Our target is a DUF397 domain-containing protein from an unclassified Arthrobacter: MIPKTVSELQYQIAQTRISPASYSIGEFGDDRSCIVQAPDGDWETFNGERGKKLDLRRWDDEGDACVFFVGTLWAQTMQLLHKDNL

We start from this antibody Fv, with residues numbered sequentially along each chain: VH: EVQLVESGGALVQPGRSLRLSCAASGFTLSDYYLHWVRQAPGKGLEWVSGIYGNGDIKGYADSVKGRFTISRDNAKNSLYLQVNSLRAEDTALYYCVKELSFIVSTRGRKVPDEYWGQGTLVTVSS VL: DIVMTQFPLSLPVTPGEPASISCRSSQSLLMLLGLNLLDWYLQKPGQSPQLLIYLASKRASGVPDRFSGSGSGTDFTLKISRVEAEDVGVYYCMQGILPYTFGQGTRLEIK

Modelled complex:
Amino acid sequence: MIPKTVSELQYQIAQTRISPASYSIGEFGDDRSCIVQAPDGDWETFNGERGKKLDLRRWDDEGDACVFFVGTLWAQTMQLLHKDNL
Amino acid sequence: EVQLVESGGALVQPGRSLRLSCAASGFTLSDYYLHWVRQAPGKGLEWVSGIYGNGDIKGYADSVKGRFTISRDNAKNSLYLQVNSLRAEDTALYYCVKELSFIVSTRGRKVPDEYWGQGTLVTVSS
Amino acid sequence: DIVMTQFPLSLPVTPGEPASISCRSSQSLLMLLGLNLLDWYLQKPGQSPQLLIYLASKRASGVPDRFSGSGSGTDFTLKISRVEAEDVGVYYCMQGILPYTFGQGTRLEIK
């Protein structure tokens, strides 16, 4: 089941074999997919690059942000695994 | 080149403590999931502990839970295992392992290899 | 903890012949996103273990294509299509749901 909270997300993503170099949860990270909570309480998903937030999307629901975040990482992972003869 | 070098194994009496270290080179340790696996002489492999994510998620085998503590120091690029209240059944060669994982970042996608160290021997004898 | 059971525990094989090792888990290893968290290792005499197969069916870098893995859920198989002398050692399956656990090992020997 896709996690609906960042707390659950941190636990579950550690068991996906997706390297922590690929994502940042709760804080900005360069060169990776990020999910953070903004000061106003909304949730943000984006790709970090040179201190900037690329493809920024805002969410009022934590669960929706988590679903999008996981989906983005999974699509990239499946693309990688497909080439290696699934 | 990737290297994992374990140290800190020794001959000790039951009830004592040791700190096992694993010095990593050739990669940034915080980019990977890391774990310890041990092998008693003449026996099979036993997973002991792992550290995942940004270091917030730690796992332990039931046989060591409460006695062992995994940690890492990103600045020293090193992984540690504090092994307390040692018992005879903890006698083993302890391996440091860099887990195979998927990097899917804006800079590219790859599957870095899994690496094992040579191990550090802990002998618990009265 | 998830119990991993291997069979056989001892596997004598004539060079050039196929070999098959089974691994059964006490719980499904099919995780979120459709991945089976099951790896296969070989420990050759006097060496550290080496990863052969990850995610049940994917070969690690440098592993010959005579090694293949299959299965899903609770039942997994490692096959060697033609055993060579360098394949001697102990084979382990490992499940990757915390806490990780290994099977008890299968010793492959040339007969």
């Amino acid at each position: 089941m896709i996690p609906k909270t960042v707390s659950e997300l941190q636990y579950q993503i550690a068991q996906t074999r997706i390297s922590p170099a690929s994502y940042s949860i709760g804080e900005f990270g360069d060169d990776r997919s990020c999910i953070v909570q903004a000061p106003d309480g909304d949730w943000e998903t984006f790709n970090g690059e040179r201190g900037k937030k690329l493809d920024l999307r805002r969410w009022d629901d934590e669960g929706d942000a988590c679903v999008f975040f996981v989906g983005t990482l999974w699509a990239q992972t499946m693309q990688l695994l497909h080439k290696d003869n699934l | 080149e990737v290297q994992l070098v374990e140290s800190g194994g020794a001959l000790v009496q039951p009830g004592r403590s040791l700190r096992l270290s694993c010095a990593a080179s050739g990669f940034t340790l915080s980019d990977y999931y890391l774990h310890w696996v041990r092998q008693a002489p003449g026996k099979g492999l036993e997973w002991v502990s792992g550290i995942y994510g940004n270091g917030d998620i730690k796992g332990y085998a039931d046989s060591v839970k409460g006695r062992f503590t995994i940690s890492r120091d990103n600045a020293k690029n090193s992984l540690y295992l504090q092994v307390n209240s040692l018992r005879a059944e903890d006698t083993a060669l302890y391996y440091c392992v860099k887990e195979l994982s998927f990097i899917v970042s804006t800079r590219g996608r790859k599957v870095p290899d899994e690496y094992w160290g040579q191990g550090t021997l802990v002998t618990v004898s009265s | 903890d998830i119990v991993m059971t291997q069979f056989p525990l001892s596997l004598p094989v004539t060079p050039g012949e196929p070999a098959s090792i089974s691994c059964r888990s006490s719980q499904s290893l099919l995780m979120l996103l459709g991945l089976n968290l099951l790896d296969w290792y070989l420990q050759k005499p006097g060496q550290s273990p080496q990863l052969l197969i990850y995610l049940a069916s994917k070969r690690a870098s440098g592993v010959p294509d005579r090694f293949s893995g299959s299965g899903s859920g609770t039942d997994f198989t490692l096959k060697i299509s033609r055993v060579e002398a360098e394949d001697v050692g102990v084979y382990y399956c490992m499940q990757g749901i915390l806490p990780y656990t290994f099977g008890q090992g299968t010793r492959l020997e040339i007969k």

None of these binders has been made or tested, so every structure and outcome is a prediction.

## Mutant 1: light-chain 39 and 58

With light-chain Asp39Asn/Lys58Tyr in place, predicted binding is stronger than for the starting design. Position 39 gives up its salt bridge to target Arg17, and Tyr58 still rests on target Leu81 but lacks the lysine's hydrogen bond to that backbone. Elsewhere, new hydrogen bonds join heavy-chain Thr106 to target Asp31 and light-chain Gly96 to target Arg17, which may compensate. We cannot credit either swap alone, and we carry both forward in our best design so far, the incumbent.

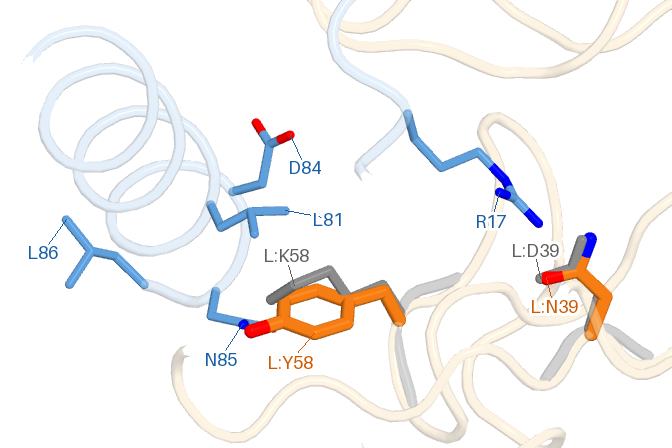
Light-chain Asp39Asn/Lys58Tyr, with old side chains gray, new ones orange, and target residues including Arg17 and Leu81 blue. The close-ups each come from a single predicted structure, whose polar contacts are dashed; only those that persist from model to model count as bonds in the text.

## Mutant 2: heavy-chain 101 and 109

In the heavy-chain Ser101Tyr/Arg109Tyr mutant, modelled recognition of the target is far poorer than the incumbent's. Ser101 touches target Ser19, while tyrosine spreads onto Arg17 and Ile18 too. Heavy-chain Tyr33 loses contacts with those same residues, which suggests crowding. Meanwhile, position 109 loses its hydrogen bond to target Gln79 and only grazes Leu80. We keep neither swap.

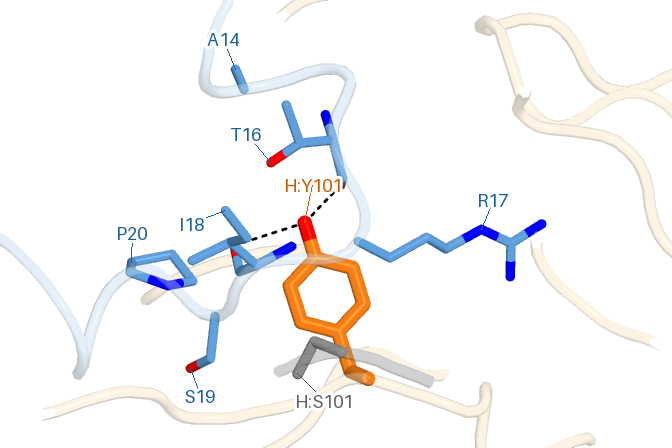
Heavy-chain Ser101Tyr beside target Arg17, Ile18 and Ser19.

## Mutant 3: light-chain 32 and 100

Relative to the incumbent, light-chain Leu32Asp/Tyr100Phe is predicted to disfavor complex formation. Both original residues only brush the target. Now Asp32 hydrogen-bonds to the backbone of target Met1, and Phe100 lies against target Arg17, but heavy-chain Thr106 loses its hydrogen bonds to target Asp31. That loss, or a charge placed near greasy residues, may outweigh the gains. The incumbent stays.

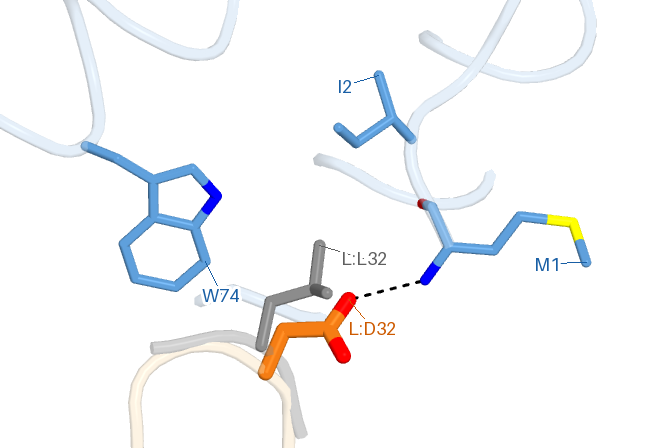
Light-chain Leu32Asp near target Met1, Ile2 and Trp74.

## Mutant 4: light-chain 32 and 97

Introducing light-chain Leu32Phe/Ile97Arg is expected to leave binding about where it is. Unlike leucine, Phe32 settles against target Pro3, Gln12, Thr16 and Val70, while position 97 still only skims Gln15. Other contacts disappear, including the hydrogen bond from light-chain Gly96 to target Arg17, so gains and losses may cancel. Neither swap is adopted.

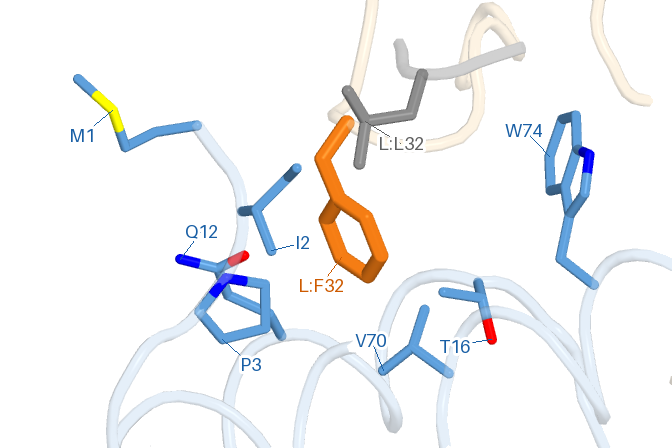
Light-chain Leu32Phe among target Pro3, Gln12, Thr16 and Val70.

## Mutant 5: heavy-chain 31 and 107

If we introduce heavy-chain Asp31Thr/Arg107Tyr, what we see is looser predicted binding. Thr31 preserves the contacts with target Ser19 and Ala21. Position 107 trades its salt bridge with target Asp31 for a hydrogen bond to Glu49, and neighboring heavy-chain Thr106 loses its hydrogen bonds. This acidic patch plausibly prefers a positive partner, though the swaps are not separated. We drop both.

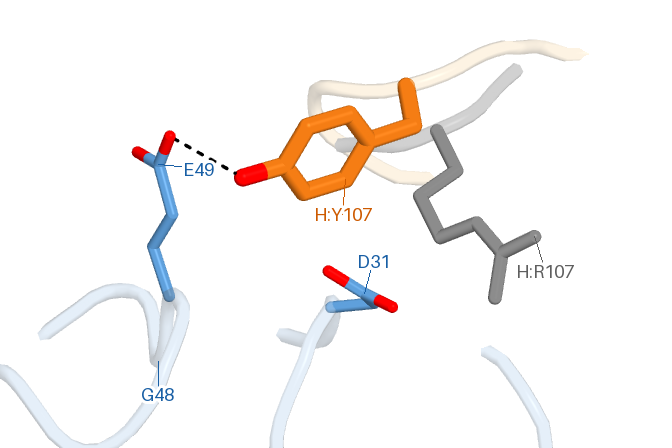
Heavy-chain Arg107Tyr facing target Asp31, Gly48 and Glu49.

## Mutant 6: heavy-chain 102, light-chain 96

With heavy-chain Phe102Asn and light-chain Gly96Phe in place, predicted binding is far weaker. In the incumbent, Phe102 nestles among target Arg17, Thr77, Leu80 and Leu81, and the Gly96 backbone hydrogen-bonds to that arginine. The mutant cannot be placed reliably on the target, so we have no new contacts to read. Asparagine may leave a hydrophobic pocket unfilled, or the new ring may not fit where glycine does. Both are discarded.

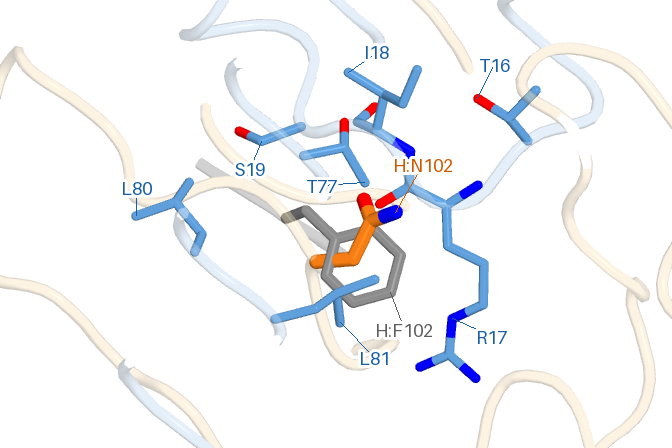
Heavy-chain Phe102Asn with target Arg17, Thr77, Leu80 and Leu81.

## Mutant 7: heavy-chain 111

In the heavy-chain Val111Ile mutant, computed recognition is better. Valine touches target Leu80; isoleucine keeps that contact and reaches Asp84, a helical turn further along. Although heavy-chain Phe102 loses touch with target Leu80, the extra carbon probably fills space along the helix while preserving valine's branched shape. This mutant becomes the incumbent.

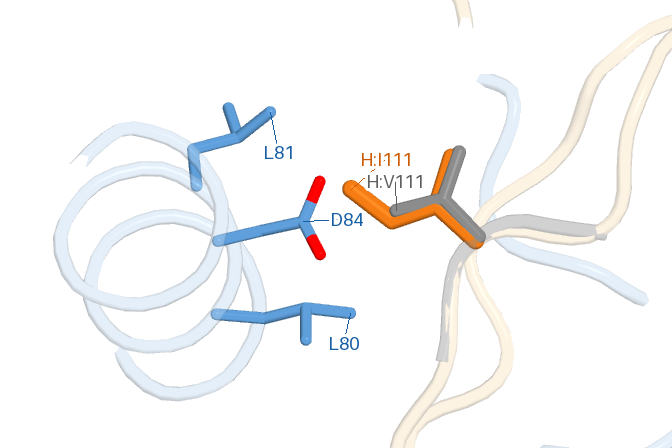
Heavy-chain Val111Ile alongside target Leu80, Leu81 and Asp84.

## Mutant 8: heavy-chain 105 and 106

Relative to the incumbent, heavy-chain Ser105Thr/Thr106Leu seems to leave modelled complex formation unaffected. Position 105 remains at the fringe. Leu106 keeps contact with target Asn47 but loses threonine's hydrogen bonds and packing with target Asp31. The contacts do not explain why this costs so little. The incumbent stands.

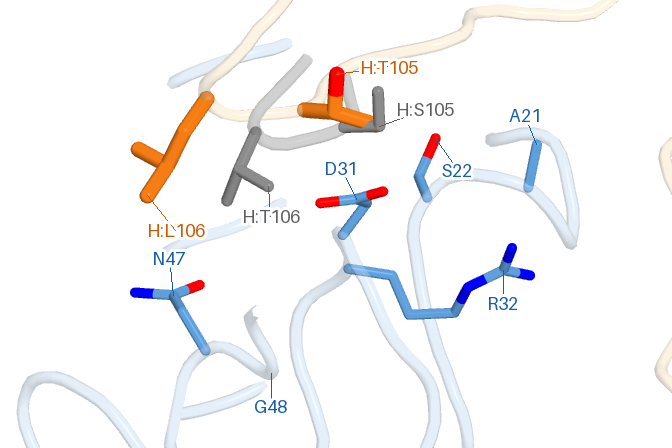
Heavy-chain Ser105Thr/Thr106Leu near target Ser22, Asp31 and Asn47.

## Mutant 9: heavy-chain 33 and 109

Introducing heavy-chain Tyr33Lys/Arg109Lys is predicted to lower binding. Tyr33 covers target Ala14, Arg17, Ile18 and Pro20 and hydrogen-bonds to Ile18 and Tyr23. Lysine replaces all this with hydrogen bonds to the target backbone at Ala14 and Thr16. Lys109 retains its packing but loses the bond to target Gln79. That loss, or a positive charge close to target Arg17, could be responsible. We keep neither.

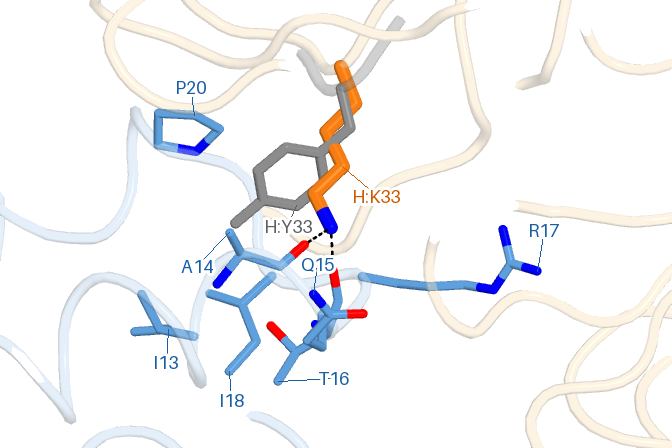
Heavy-chain Tyr33Lys beside target Ala14, Thr16 and Arg17.

## Mutant 10: light-chain 35 and 39

If we introduce light-chain Leu35Glu/Asn39Asp, we see tighter predicted binding. Asn39 has no lasting target contact, and returning to aspartate restores the salt bridge with target Arg17. Glu35 stays against target Trp74 but lets go of Met78, while light-chain Leu98 gains a backbone hydrogen bond to target Gln15. The restored charge pair is an appealing explanation, but it is not isolated, and our first mutant improved while losing it. Both swaps enter the incumbent.

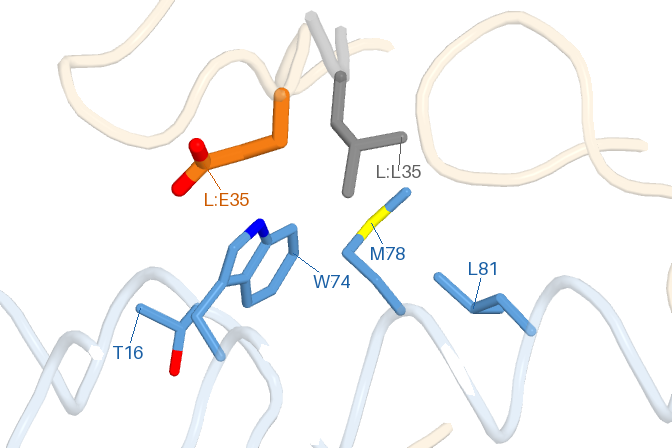
Light-chain Leu35Glu next to target Trp74 and Met78.

## Mutant 11: heavy-chain 102 and 106

With heavy-chain Phe102Leu/Thr106Leu in place, computed binding is far weaker than for the incumbent. Leu102 preserves the backbone hydrogen bonds to target Arg17, Ser19 and Ser22, but exchanges contact with Thr77 for Leu80. Leu106 again releases target Asp31. Disturbing the loop at both points may be too much, even with a new salt bridge from heavy-chain Arg107 to target Glu49. We set both aside.

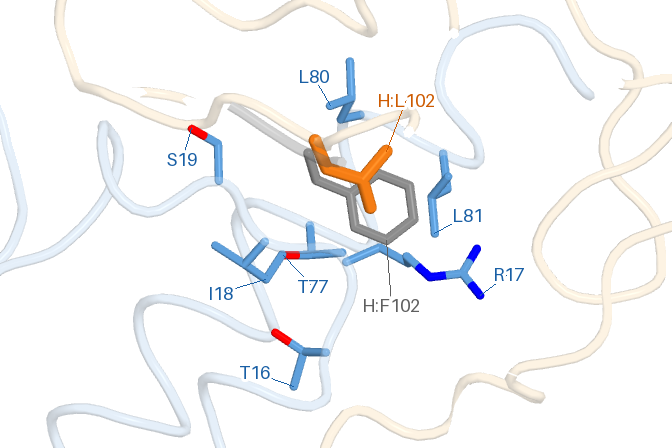
Heavy-chain Phe102Leu among target Arg17, Ile18, Thr77 and Leu80.

## Mutant 12: heavy-chain 33, light-chain 59

In the mutant combining heavy-chain Tyr33Leu and light-chain Arg59Phe, predicted recognition is essentially intact. Leu33 still touches target Arg17 and Pro20, without tyrosine's hydrogen bonds. Position 59 goes from grazing target Asn85 to bonding with it through the backbone. Either that compensates, or Tyr33 matters less than its contacts suggest. The incumbent is unchanged.

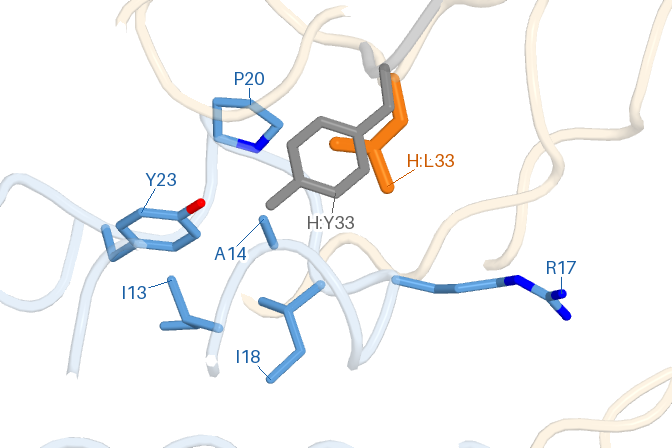
Heavy-chain Tyr33Leu with target Arg17, Pro20 and Tyr23.

## Mutant 13: heavy-chain 52 and 102

Relative to the incumbent, heavy-chain Tyr52Leu/Phe102Leu is expected to disfavor complex formation. Leu52 touches target Ala14, as tyrosine does. Leu102 holds its backbone hydrogen bonds but loses target Ile18 and Thr77 while picking up Leu80. The larger local change points toward position 102, although light-chain contacts shift as well. Neither swap goes forward.

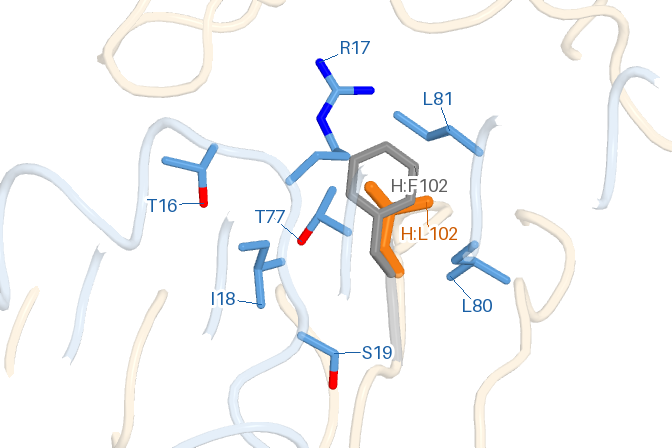
Heavy-chain Phe102Leu near target Ile18, Thr77, Leu80 and Leu81.

## Mutant 14: heavy-chain 102

Introducing heavy-chain Phe102Leu alone lowers predicted binding, so now we can assign a cost to this swap. The backbone hydrogen bonds survive, as do contacts with target Arg17, Thr77 and Leu81, but Ile18 is lost. Notice that in none of these mutants does leucine reach target Ile18 and Thr77 together. The broad, flat ring probably spans this pocket better, and we retain it.

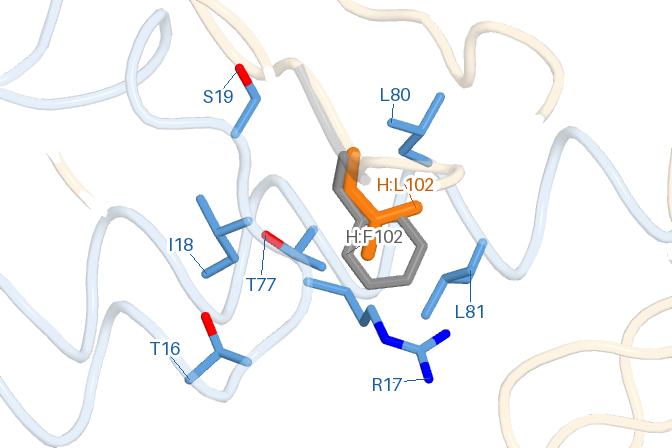
Heavy-chain Phe102Leu beside target Arg17, Ile18, Thr77 and Leu81.

## Mutant 15: heavy-chain 52 and 106

If we introduce heavy-chain Tyr52Thr/Thr106Leu, the modelled result is looser binding. The short Thr52 scarcely reaches target Ala14, where tyrosine rests. Leu106 keeps the backbone pairing with target Asp31 this time, but has no hydroxyl for the side-chain bond. Since Leu106 is tolerated in mutant 8, I suspect position 52, though the backgrounds differ. We drop both.

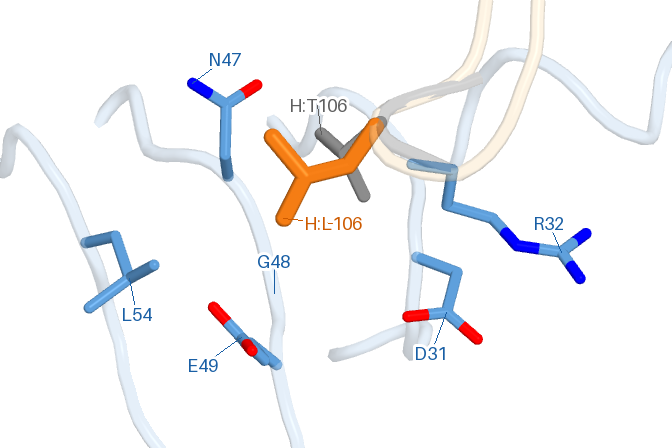
Heavy-chain Thr106Leu facing target Asp31, Arg32 and Asn47.

## Mutant 16: heavy-chain 33

With heavy-chain Tyr33Asn in place, predicted binding is about the same as for the incumbent. Asparagine only brushes target Ala14, Arg17, Ile18 and Pro20, tyrosine's hydrogen bonds vanish, and heavy-chain Glu99 even loses its salt bridge to target Arg17. The contacts cannot account for this tolerance, so a well-connected residue need not be essential. With nothing gained, Tyr33 stays.

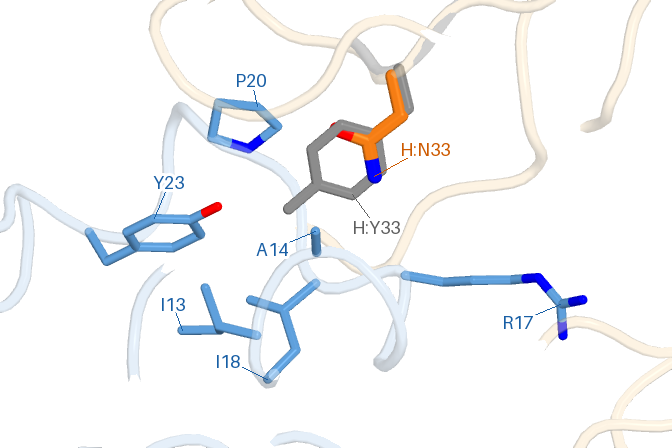
Heavy-chain Tyr33Asn near target Ala14, Arg17, Ile18 and Pro20.

## Mutant 17: heavy-chain 52 and 104

In the heavy-chain Tyr52Leu/Val104Leu mutant, computed recognition holds roughly steady. Leu104 keeps valine's contact with target Gln76 and adds packing against Ile18, Ser22 and Leu73. However, Leu52 hardly meets target Ala14, and heavy-chain Tyr33 loses its bond to target Tyr23. These changes might offset each other, and we adopt neither swap.

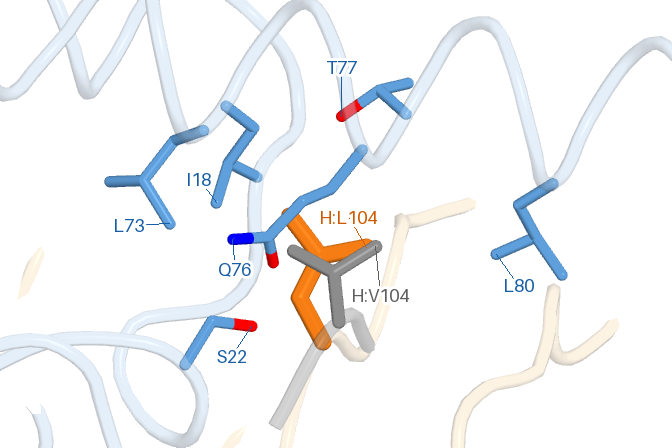
Heavy-chain Val104Leu among target Ile18, Ser22, Leu73 and Gln76.

## Mutant 18: heavy-chain 104

Relative to the incumbent, heavy-chain Val104Leu alone seems to leave predicted complex formation unaffected. Leucine makes the same added contacts, while heavy-chain Thr106 loses a hydrogen bond to target Asp31 and heavy-chain Ile111 slips off target Asp84. There appears to be room for leucine but no net reward, which suggests that Tyr52Leu is also nearly neutral. Valine stays.

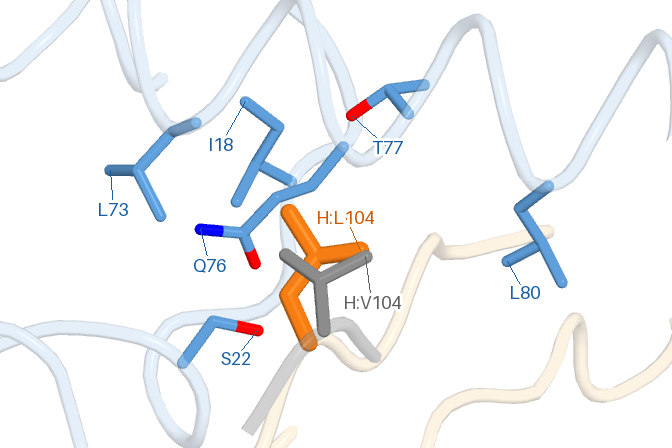
Heavy-chain Val104Leu beside target Ile18, Leu73 and Gln76.

## What this target asks of a binder

The best design overall is mutant 10, which differs from the start by heavy-chain Val111Ile and light-chain Leu35Glu/Lys58Tyr. Its predicted binding is far better than the starting design's, and its interface is modelled with confidence.

Here is its sequence: VH: EVQLVESGGALVQPGRSLRLSCAASGFTLSDYYLHWVRQAPGKGLEWVSGIYGNGDIKGYADSVKGRFTISRDNAKNSLYLQVNSLRAEDTALYYCVKELSFIVSTRGRKIPDEYWGQGTLVTVSS VL: DIVMTQFPLSLPVTPGEPASISCRSSQSLLMLLGENLLDWYLQKPGQSPQLLIYLASYRASGVPDRFSGSGSGTDFTLKISRVEAEDVGVYYCMQGILPYTFGQGTRLEIK

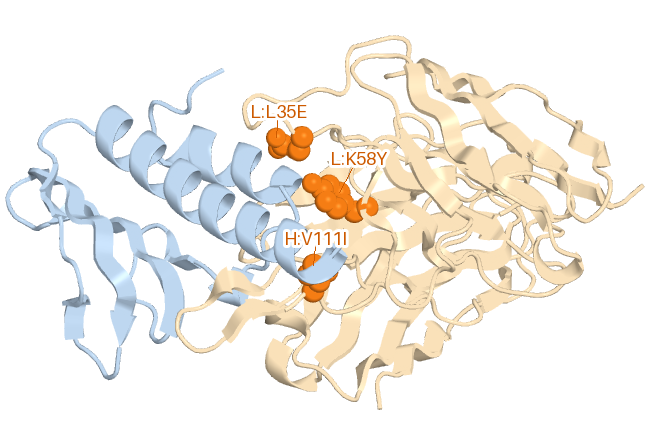
The final complex, with the target pale blue, the binder pale orange, and side chains that differ from the start as orange spheres.

The predictions favor a binder that grips the target's Arg17 to Ser19 loop together with the helix running through Trp74 and Leu81. Between them, keep phenylalanine at heavy-chain 102: its backbone pairs with the loop, its ring reaches the helix, and even leucine falls short. Along that helix, isoleucine is preferred to valine at heavy-chain 111. Light-chain Tyr58 against target Leu81 and light-chain Glu35 against target Trp74 also belong to favored designs, though each arrives with another swap.

In the best model, heavy-chain Glu99 and light-chain Asp39 offer acidic partners to target Arg17, although neither bridge appears indispensable. Heavy-chain Arg107 pairs with target Asp31, and heavy-chain Arg109 hydrogen-bonds to target Gln79. Paired swaps argue, with less certainty, against replacing those arginines, against bulky rings at heavy-chain 101 or light-chain 96, and against heavy-chain Lys33, heavy-chain Thr52 or light-chain Asp32. Threonine is the safer choice at heavy-chain 106.

Finally, heavy-chain 33 tolerates the smaller neutral residues tried, and heavy-chain 104 accepts valine or leucine. At those positions, extra contacts alone bring no gain in predicted binding.